The target was a cyclophilin-like domain-containing protein from Lactobacillaceae, or possibly one domain of it. Its binding site combined several strands with the adjoining loops, and the binder was a 122-residue nanobody, numbered here sequentially rather than by an antibody scheme. All structures and binding effects were computed, and none was measured experimentally.

Target sequence: MKKISIEVQGKLYLAELEESKVSNEIQEQLPLNLKLNRSGSNEYYNSLPKSIKATANGTSHVQPGYIYYFAGSNAFSLNFADLNISPYSVIEIGRIVDSSLIEVLINGPETIDIKITLL

Starting nanobody: QVQLVETGGGLVQAGGSLRLSCAASGNIFSKLFMGWYRQAPGKQRELVAAIGVGGETNYADSVQGRFTISRDNAKNAVYLQMNSLTPEDTAVYFCNAVRFGPGSYKPKYDYWGQGTQVTVSS

Structure prediction before any mutation:
Amino acid sequence: MKKISIEVQGKLYLAELEESKVSNEIQEQLPLNLKLNRSGSNEYYNSLPKSIKATANGTSHVQPGYIYYFAGSNAFSLNFADLNISPYSVIEIGRIVDSSLIEVLINGPETIDIKITLL
Amino acid sequence: QVQLVETGGGLVQAGGSLRLSCAASGNIFSKLFMGWYRQAPGKQRELVAAIGVGGETNYADSVQGRFTISRDNAKNAVYLQMNSLTPEDTAVYFCNAVRFGPGSYKPKYDYWGQGTQVTVSS
């Protein structure tokens, strides 16, 4: 696991990214500034600036506090709730360590600006 | 515009195997989420298997372990290998392609083939 910080509204939260081929390609794009959109009651997401060439097995059952990559739209996702997204699948690339960020996301606005930095 | 053409359907004995193929037209195949659905007489169309842009797969519980979906982006094709077939697998099988909007897993474009009949005799 590689330690990262996620900055939201001026506050830093600890998270981790996996050391996988997909995650490593995403780590090569750090630091990132992203404007994330809220999707329903489970995630904040947006496209990464560069595409990912690596592949991996995924899951259709997303869980709170996990960080996902969706290949279909090249999307980075912070997840804060349980949801089944079948038939679609996402690739786990990490998790939020500082659980207070999950509460910020649950109660958050339609969009958030984040900065992701490798520690 | 994407056109999808299924082949490989037919009549097969229970316990047998078939391989379905779906050829896609156009130059965006590598960006498409591909799937196989089936519809038996008097039933709703149901998902059989799907394969994402990144190669991630998803299977209906009723076919898990017996069916395998795969894709070949160089040939603009998706395949369904169907093993250990039973009469309950009898249906018209449809190829499906989906393209997503930016940053989203909500479909933006949705394409369907004409279907190919699979009949499994006891």

In the starting model, Phe33 of CDR1 lay against target Pro87 and Tyr88. From CDR2, Val53 touched target Ala71 and Gly72, Glu56 met target Ser89, and Asn58 hydrogen-bonded to target Ser86 and the Pro87 backbone. From CDR3, Phe100 covered target Phe70, Gly72 and Tyr88, while Tyr105 reached target Asn42, Glu43, Phe70 and Ile85. Each round mutated the template, meaning the best design up to that point.

Round 1 changed phenylalanine 33 to tryptophan and serine 104 to asparagine, and the variant was predicted to bind more tightly than the starting design. Trp33 kept the contacts with target Pro87 and Tyr88. In CDR3, Asn104 lay against target Tyr45, while the backbone hydrogen bond from this position to target Ser73 disappeared, as did the bond from Asn58 to target Ser86. Larger side chains may have buried more surface, but neither mutation could be credited alone. Both entered the template.

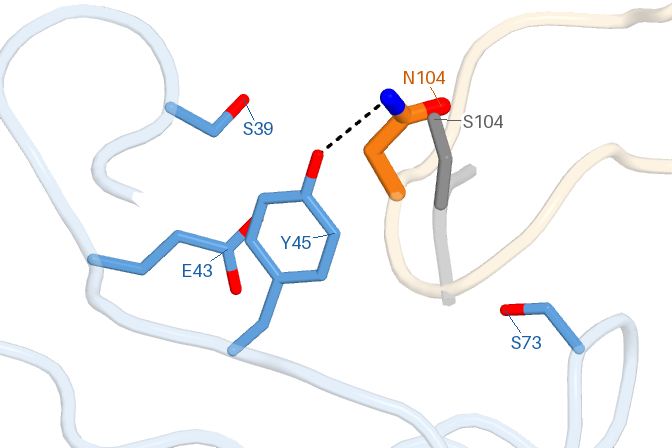
Serine 104 to asparagine near target Glu43, Tyr45 and Ser73, with the old side chain gray, the new one orange and target residues blue. Each close-up shows one of several predicted models, with close polar atoms joined by dashes; the text follows the consensus of the predictions, so the two can differ.

Round 2 changed glycine 54 to tyrosine and proline 107 to alanine. Against the target, this form was predicted to perform far worse than the template. Gly54 of CDR2 had shared a backbone hydrogen bond with target Ala56, and Pro107 of CDR3 had rested on target Tyr88. The variant could not be placed reliably, so added bulk and the loss of a loop-stiffening proline both remained possible causes.

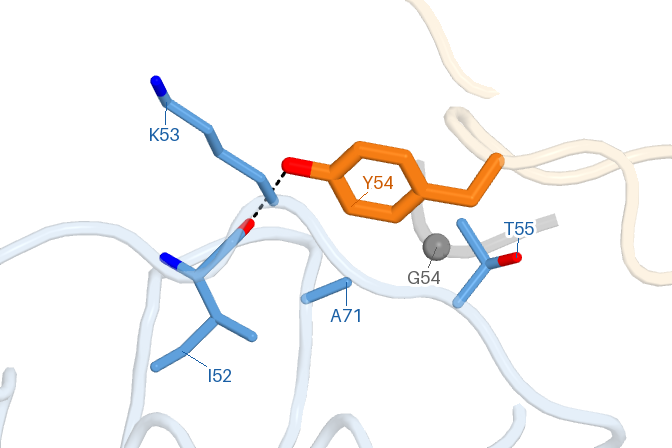
Glycine 54 to tyrosine, with target Ile52, Lys53, Thr55 and Ala71.

In round 3, changing glutamate 56 to arginine appeared to hurt predicted binding severely. The glutamate had lain against target Asn57 and Ser89, and the arginine variant had no dependable binding position. A longer side chain of opposite charge may have fitted poorly there, although no salt bridge had been present to lose.

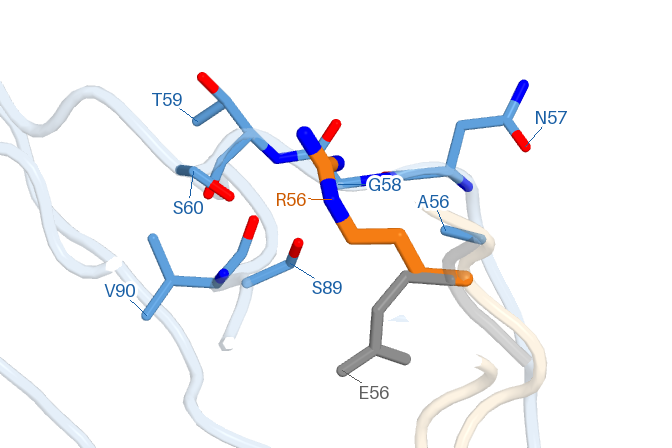
Glutamate 56 to arginine, overlaid on the earlier design's pose, with target Asn57, Gly58 and Ser89.

Round 4 changed asparagine 104 to glutamine, giving a binder expected to be far tighter than the template. Asparagine had touched only target Tyr45. Glutamine lay against target Glu43, Tyr45 and Phe70, hydrogen-bonded to Glu43, and bonded to Tyr45 through its own backbone. The extra methylene probably brought the amide within reach of the carboxylate while adding surface against the aromatic rings. Gln104 was carried forward.

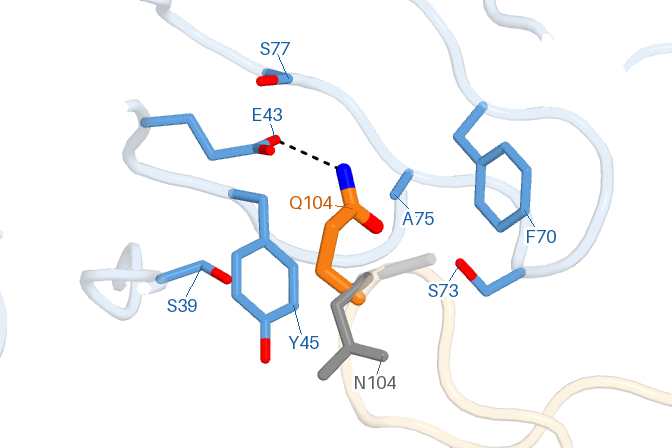
Asparagine 104 to glutamine, with target Glu43, Tyr45, Phe70 and Ser73.

Round 5 changed glycine 54 to histidine and glycine 55 to leucine, and this form performed worse than the template in the prediction. His54 kept the backbone bond to target Ala56, added bonds to the backbones of target Ile52 and Ala54, and contacted those residues along with Lys53, Tyr69 and Ala71. Leu55 met target Thr55, which glycine had only grazed. Trp33 shifted from target Pro87 toward Phe70, Ala71 and Gly72, and Val53 lost its contacts. The richer contacts did not explain the decline, though removing adjacent glycines may have strained CDR2.

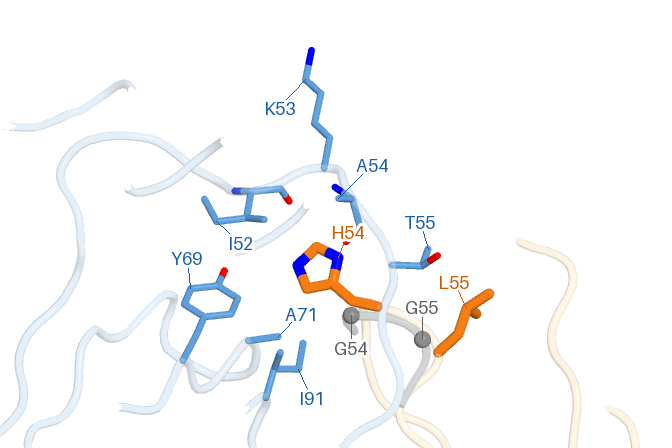
Glycine 54 to histidine and glycine 55 to leucine, with target Ile52, Ala54, Thr55 and Tyr69.

In round 6, glycine 54 to histidine was paired with proline 102 to valine, and the change seemed to harm computed binding greatly. His54 again bonded to the target backbone at Ile52, Ala54 and Ala56. In CDR3, Val102 made a backbone hydrogen bond to target Tyr45, which proline had scarcely reached. Trp33 exchanged target Pro87 for Phe70 and Ser89, and Val53 left target Gly72. The proline may have been holding CDR3 in shape, but its effect was not isolated.

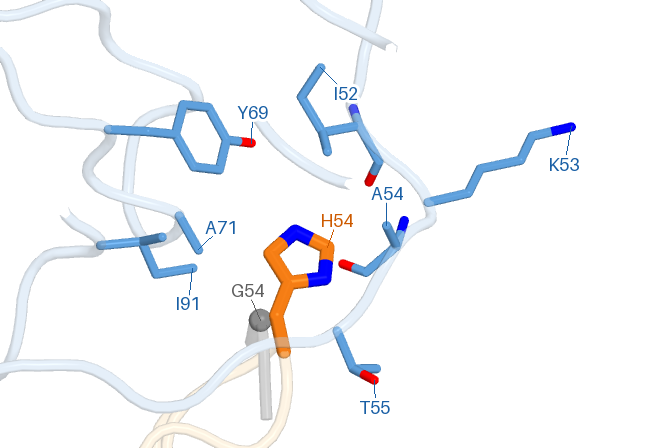
Glycine 54 to histidine, with target Ile52, Lys53, Ala54 and Tyr69.

Round 7 changed valine 53 to threonine and glycine 54 to histidine, and the variant was predicted to bind more tightly than the template. Thr53 only brushed target Ala71, giving up the valine's packing there and on Gly72. Trp33 left target Pro87 and covered both residues as well as Phe70. His54 lay against target Ile52 and Ala71, bonded to the Ile52 backbone and kept the backbone bond to target Ala56. An imidazole can both pack and hydrogen-bond, which plausibly suited this loop's exposed main chain. Both mutations joined the template.

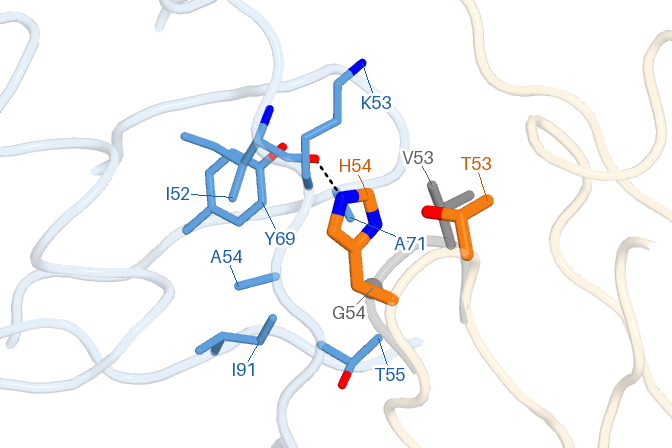
Valine 53 to threonine and glycine 54 to histidine, with target Ile52, Tyr69 and Ala71.

Round 8 changed glutamate 56 to aspartate and phenylalanine 100 to proline. The modelled performance of this form fell far below the template's. Glu56 had reached target Ser89 and Ile91, and Phe100 had covered target Phe70, Gly72 and Tyr88. No trustworthy complex emerged, and either the shorter acid or the replacement of a flat ring by a backbone-constraining residue could have been responsible.

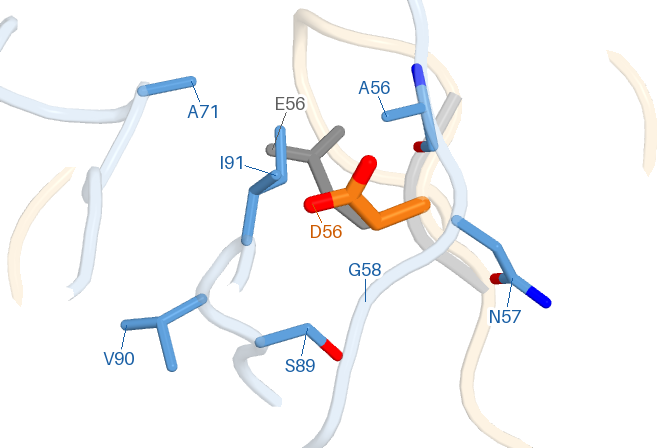
Glutamate 56 to aspartate, overlaid on the earlier design's pose, with target Ser89, Val90 and Ile91.

In round 9, returning histidine 54 to glycine appeared to weaken predicted binding sharply. The backbone bond to target Ala56 survived, but the bond to target Ile52 and the packing on Ile52 and Ala71 vanished. Trp33 also lost target Ala71, and Gln104 lost a hydrogen bond that it made to target Ser73 in the template. A new bond from Thr53 to the target Ala71 backbone did not compensate. This single mutation showed that the histidine mattered in the model, at least alongside Thr53.

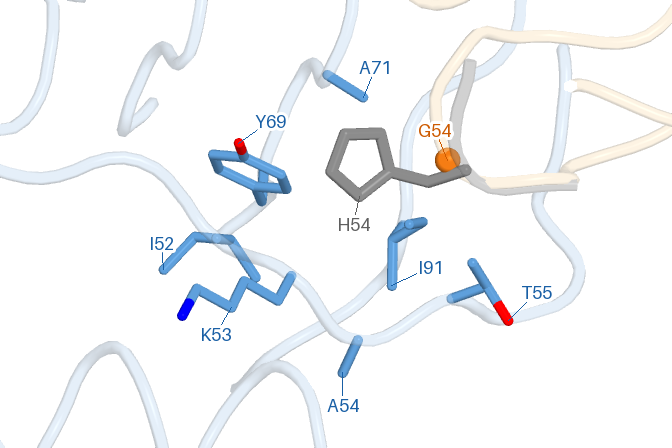
Histidine 54 to glycine, with target Ile52, Ala54 and Ala71.

Round 10 changed alanine 50 to arginine and asparagine 58 to serine, both in CDR2, and the binder was expected to be far looser than the template. Arg50 extended the alanine's contact with target Pro87 to Tyr88. Ser58 kept the bond to the target Pro87 backbone but lost the asparagine's packing on that residue and its bonds to target Ser60 and Ser86. Serine was probably too short to sustain this network, although a bulky charge at position 50 may also have been costly.

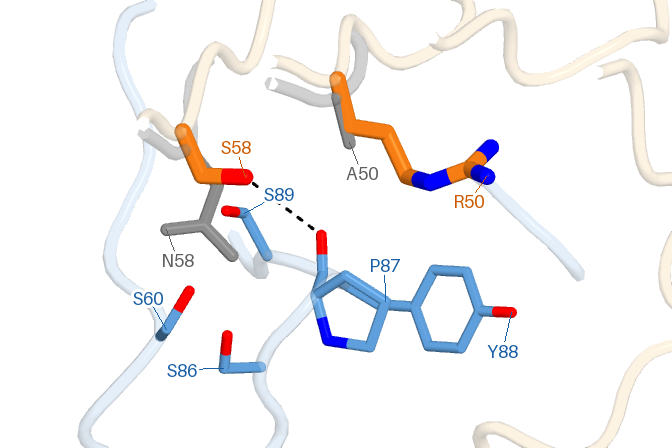
Alanine 50 to arginine and asparagine 58 to serine, with target Ser60, Ser86, Pro87 and Tyr88.

Round 11 changed phenylalanine 100 to histidine, a form predicted to perform far worse than the template. Phenylalanine had sat against target Phe70, Gly72 and Tyr88, whereas the variant's placement was uncertain. This largely nonpolar patch apparently required more than just a ring, since the smaller, polar imidazole did not suffice.

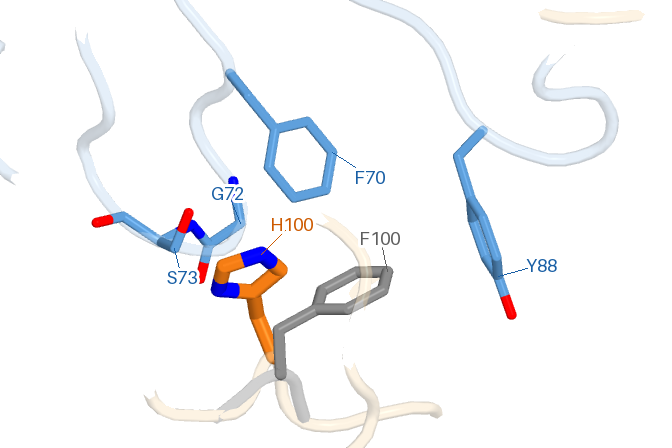
Phenylalanine 100 to histidine, overlaid on the earlier design's pose, with target Phe70, Gly72 and Tyr88.

In round 12, changing phenylalanine 100 to glycine seemed to damage computed binding heavily, and again no reliable complex was obtained. Glycine offered no side chain to target Phe70 and Tyr88 and may have loosened CDR3. Together with the histidine result, this pointed to Phe100 as a hydrophobic anchor.

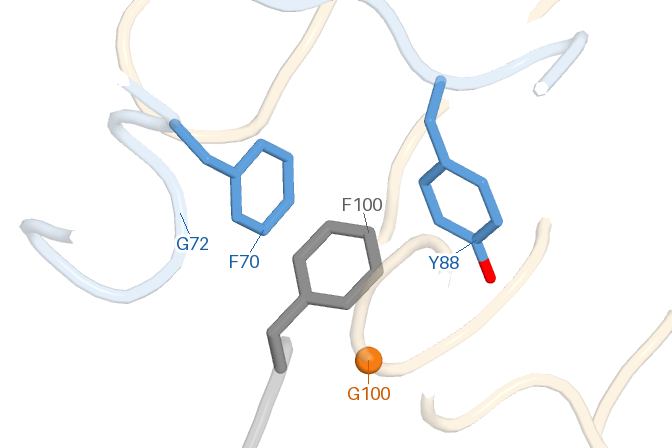
Phenylalanine 100 to glycine, with target Phe70, Gly72 and Tyr88.

Round 13 changed histidine 54 to tyrosine and glutamine 104 to serine, and predicted binding was far looser than the template's. Tyr54 touched target Thr55 and Ala71 but lost the bonds to target Ile52 and Ala56. Ser104 kept target Tyr45 and bonded to Ser73 through its backbone, but no longer reached Glu43 or Phe70. Trp33 lost target Ala71, Gly72 and Ser89. New hydrogen bonds from Gly103, Tyr105 and Lys106 did not offset these losses, which could not be divided between the mutations.

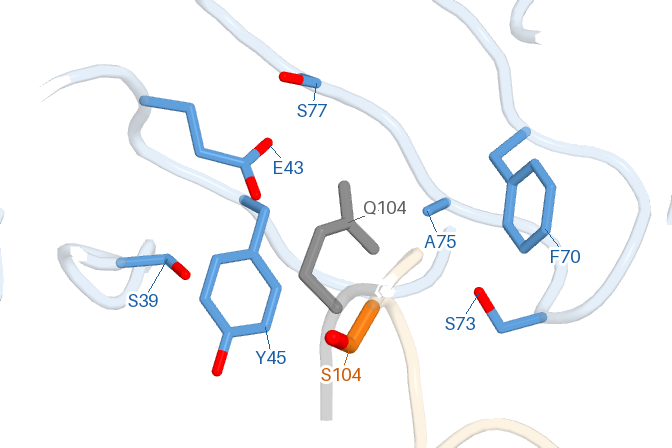
Glutamine 104 to serine, with target Glu43, Tyr45, Phe70 and Ser73.

Round 14 changed tryptophan 33 to asparagine and threonine 53 to tryptophan, and the modelled form performed far worse than the template. Trp33 had spanned target Phe70, Ala71, Gly72, Tyr88 and Ser89, whereas Asn33 merely skimmed Tyr88. Trp53 found no consistent partner, and Glu56 lost target Ile91, although His54 gained a bond to the target Ala54 backbone. An indole in CDR2 thus seemed unable to replace the one in CDR1.

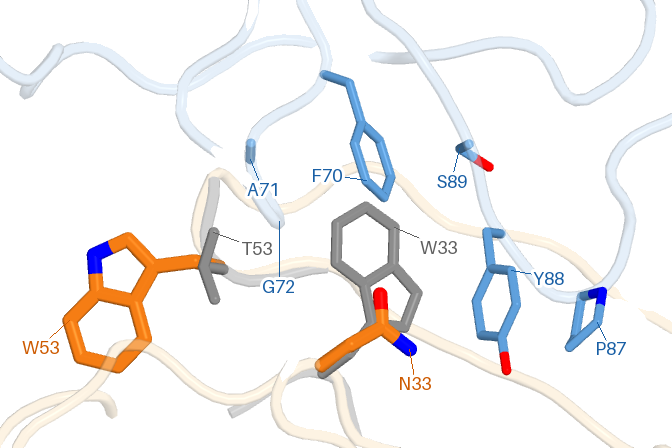
Tryptophan 33 to asparagine and threonine 53 to tryptophan, with target Phe70, Ala71, Tyr88 and Ser89.

In round 15, tryptophan 33 to leucine with phenylalanine 100 to glycine appeared to impair predicted binding severely. Both rings facing target Phe70, Gly72 and Tyr88 were removed, and the variant could not be positioned with confidence. Gly100 alone had already had this effect, so the round said little about leucine.

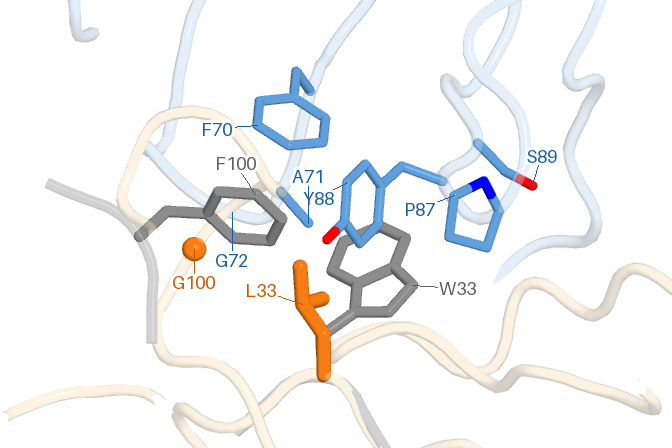
Tryptophan 33 to leucine and phenylalanine 100 to glycine, overlaid on the earlier design's pose, with target Phe70, Gly72 and Tyr88.

The best design was that of round 7, carrying Trp33, Thr53, His54 and Gln104. Its interface was modelled with confidence, and it was predicted to bind far better than the starting nanobody.

Final nanobody: QVQLVETGGGLVQAGGSLRLSCAASGNIFSKLWMGWYRQAPGKQRELVAAIGTHGETNYADSVQGRFTISRDNAKNAVYLQMNSLTPEDTAVYFCNAVRFGPGQYKPKYDYWGQGTQVTVSS

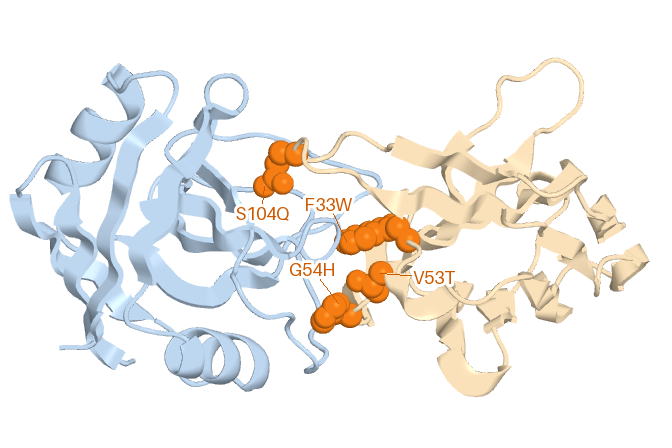
The final complex, with the target pale blue, the binder pale orange and side chains that differ from the start as orange spheres.

Overall, the predictions favored large hydrophobic rings, Trp33 and Phe100, over target Phe70, Gly72 and Tyr88. They favored a long amide at binder position 104 to reach target Glu43, and histidine at 54, alongside Thr53, to engage the target Ile52 backbone. Single mutations supported the choices at 54, 100 and 104. The favored interface also kept Tyr105 against target Glu43, Phe70 and nearby aliphatic residues, Glu56 against target Ser89 and Ile91, and Asn58 bonded to target Ser60, Ser86 and Pro87. The clearest changes to avoid were histidine or glycine at binder position 100, arginine at 56, and a return to glycine at 54. Replacing Ala50, Gly55, Asn58, Pro102 or Pro107 was disfavored only in paired mutations, and additional contacts did not by themselves improve predicted binding.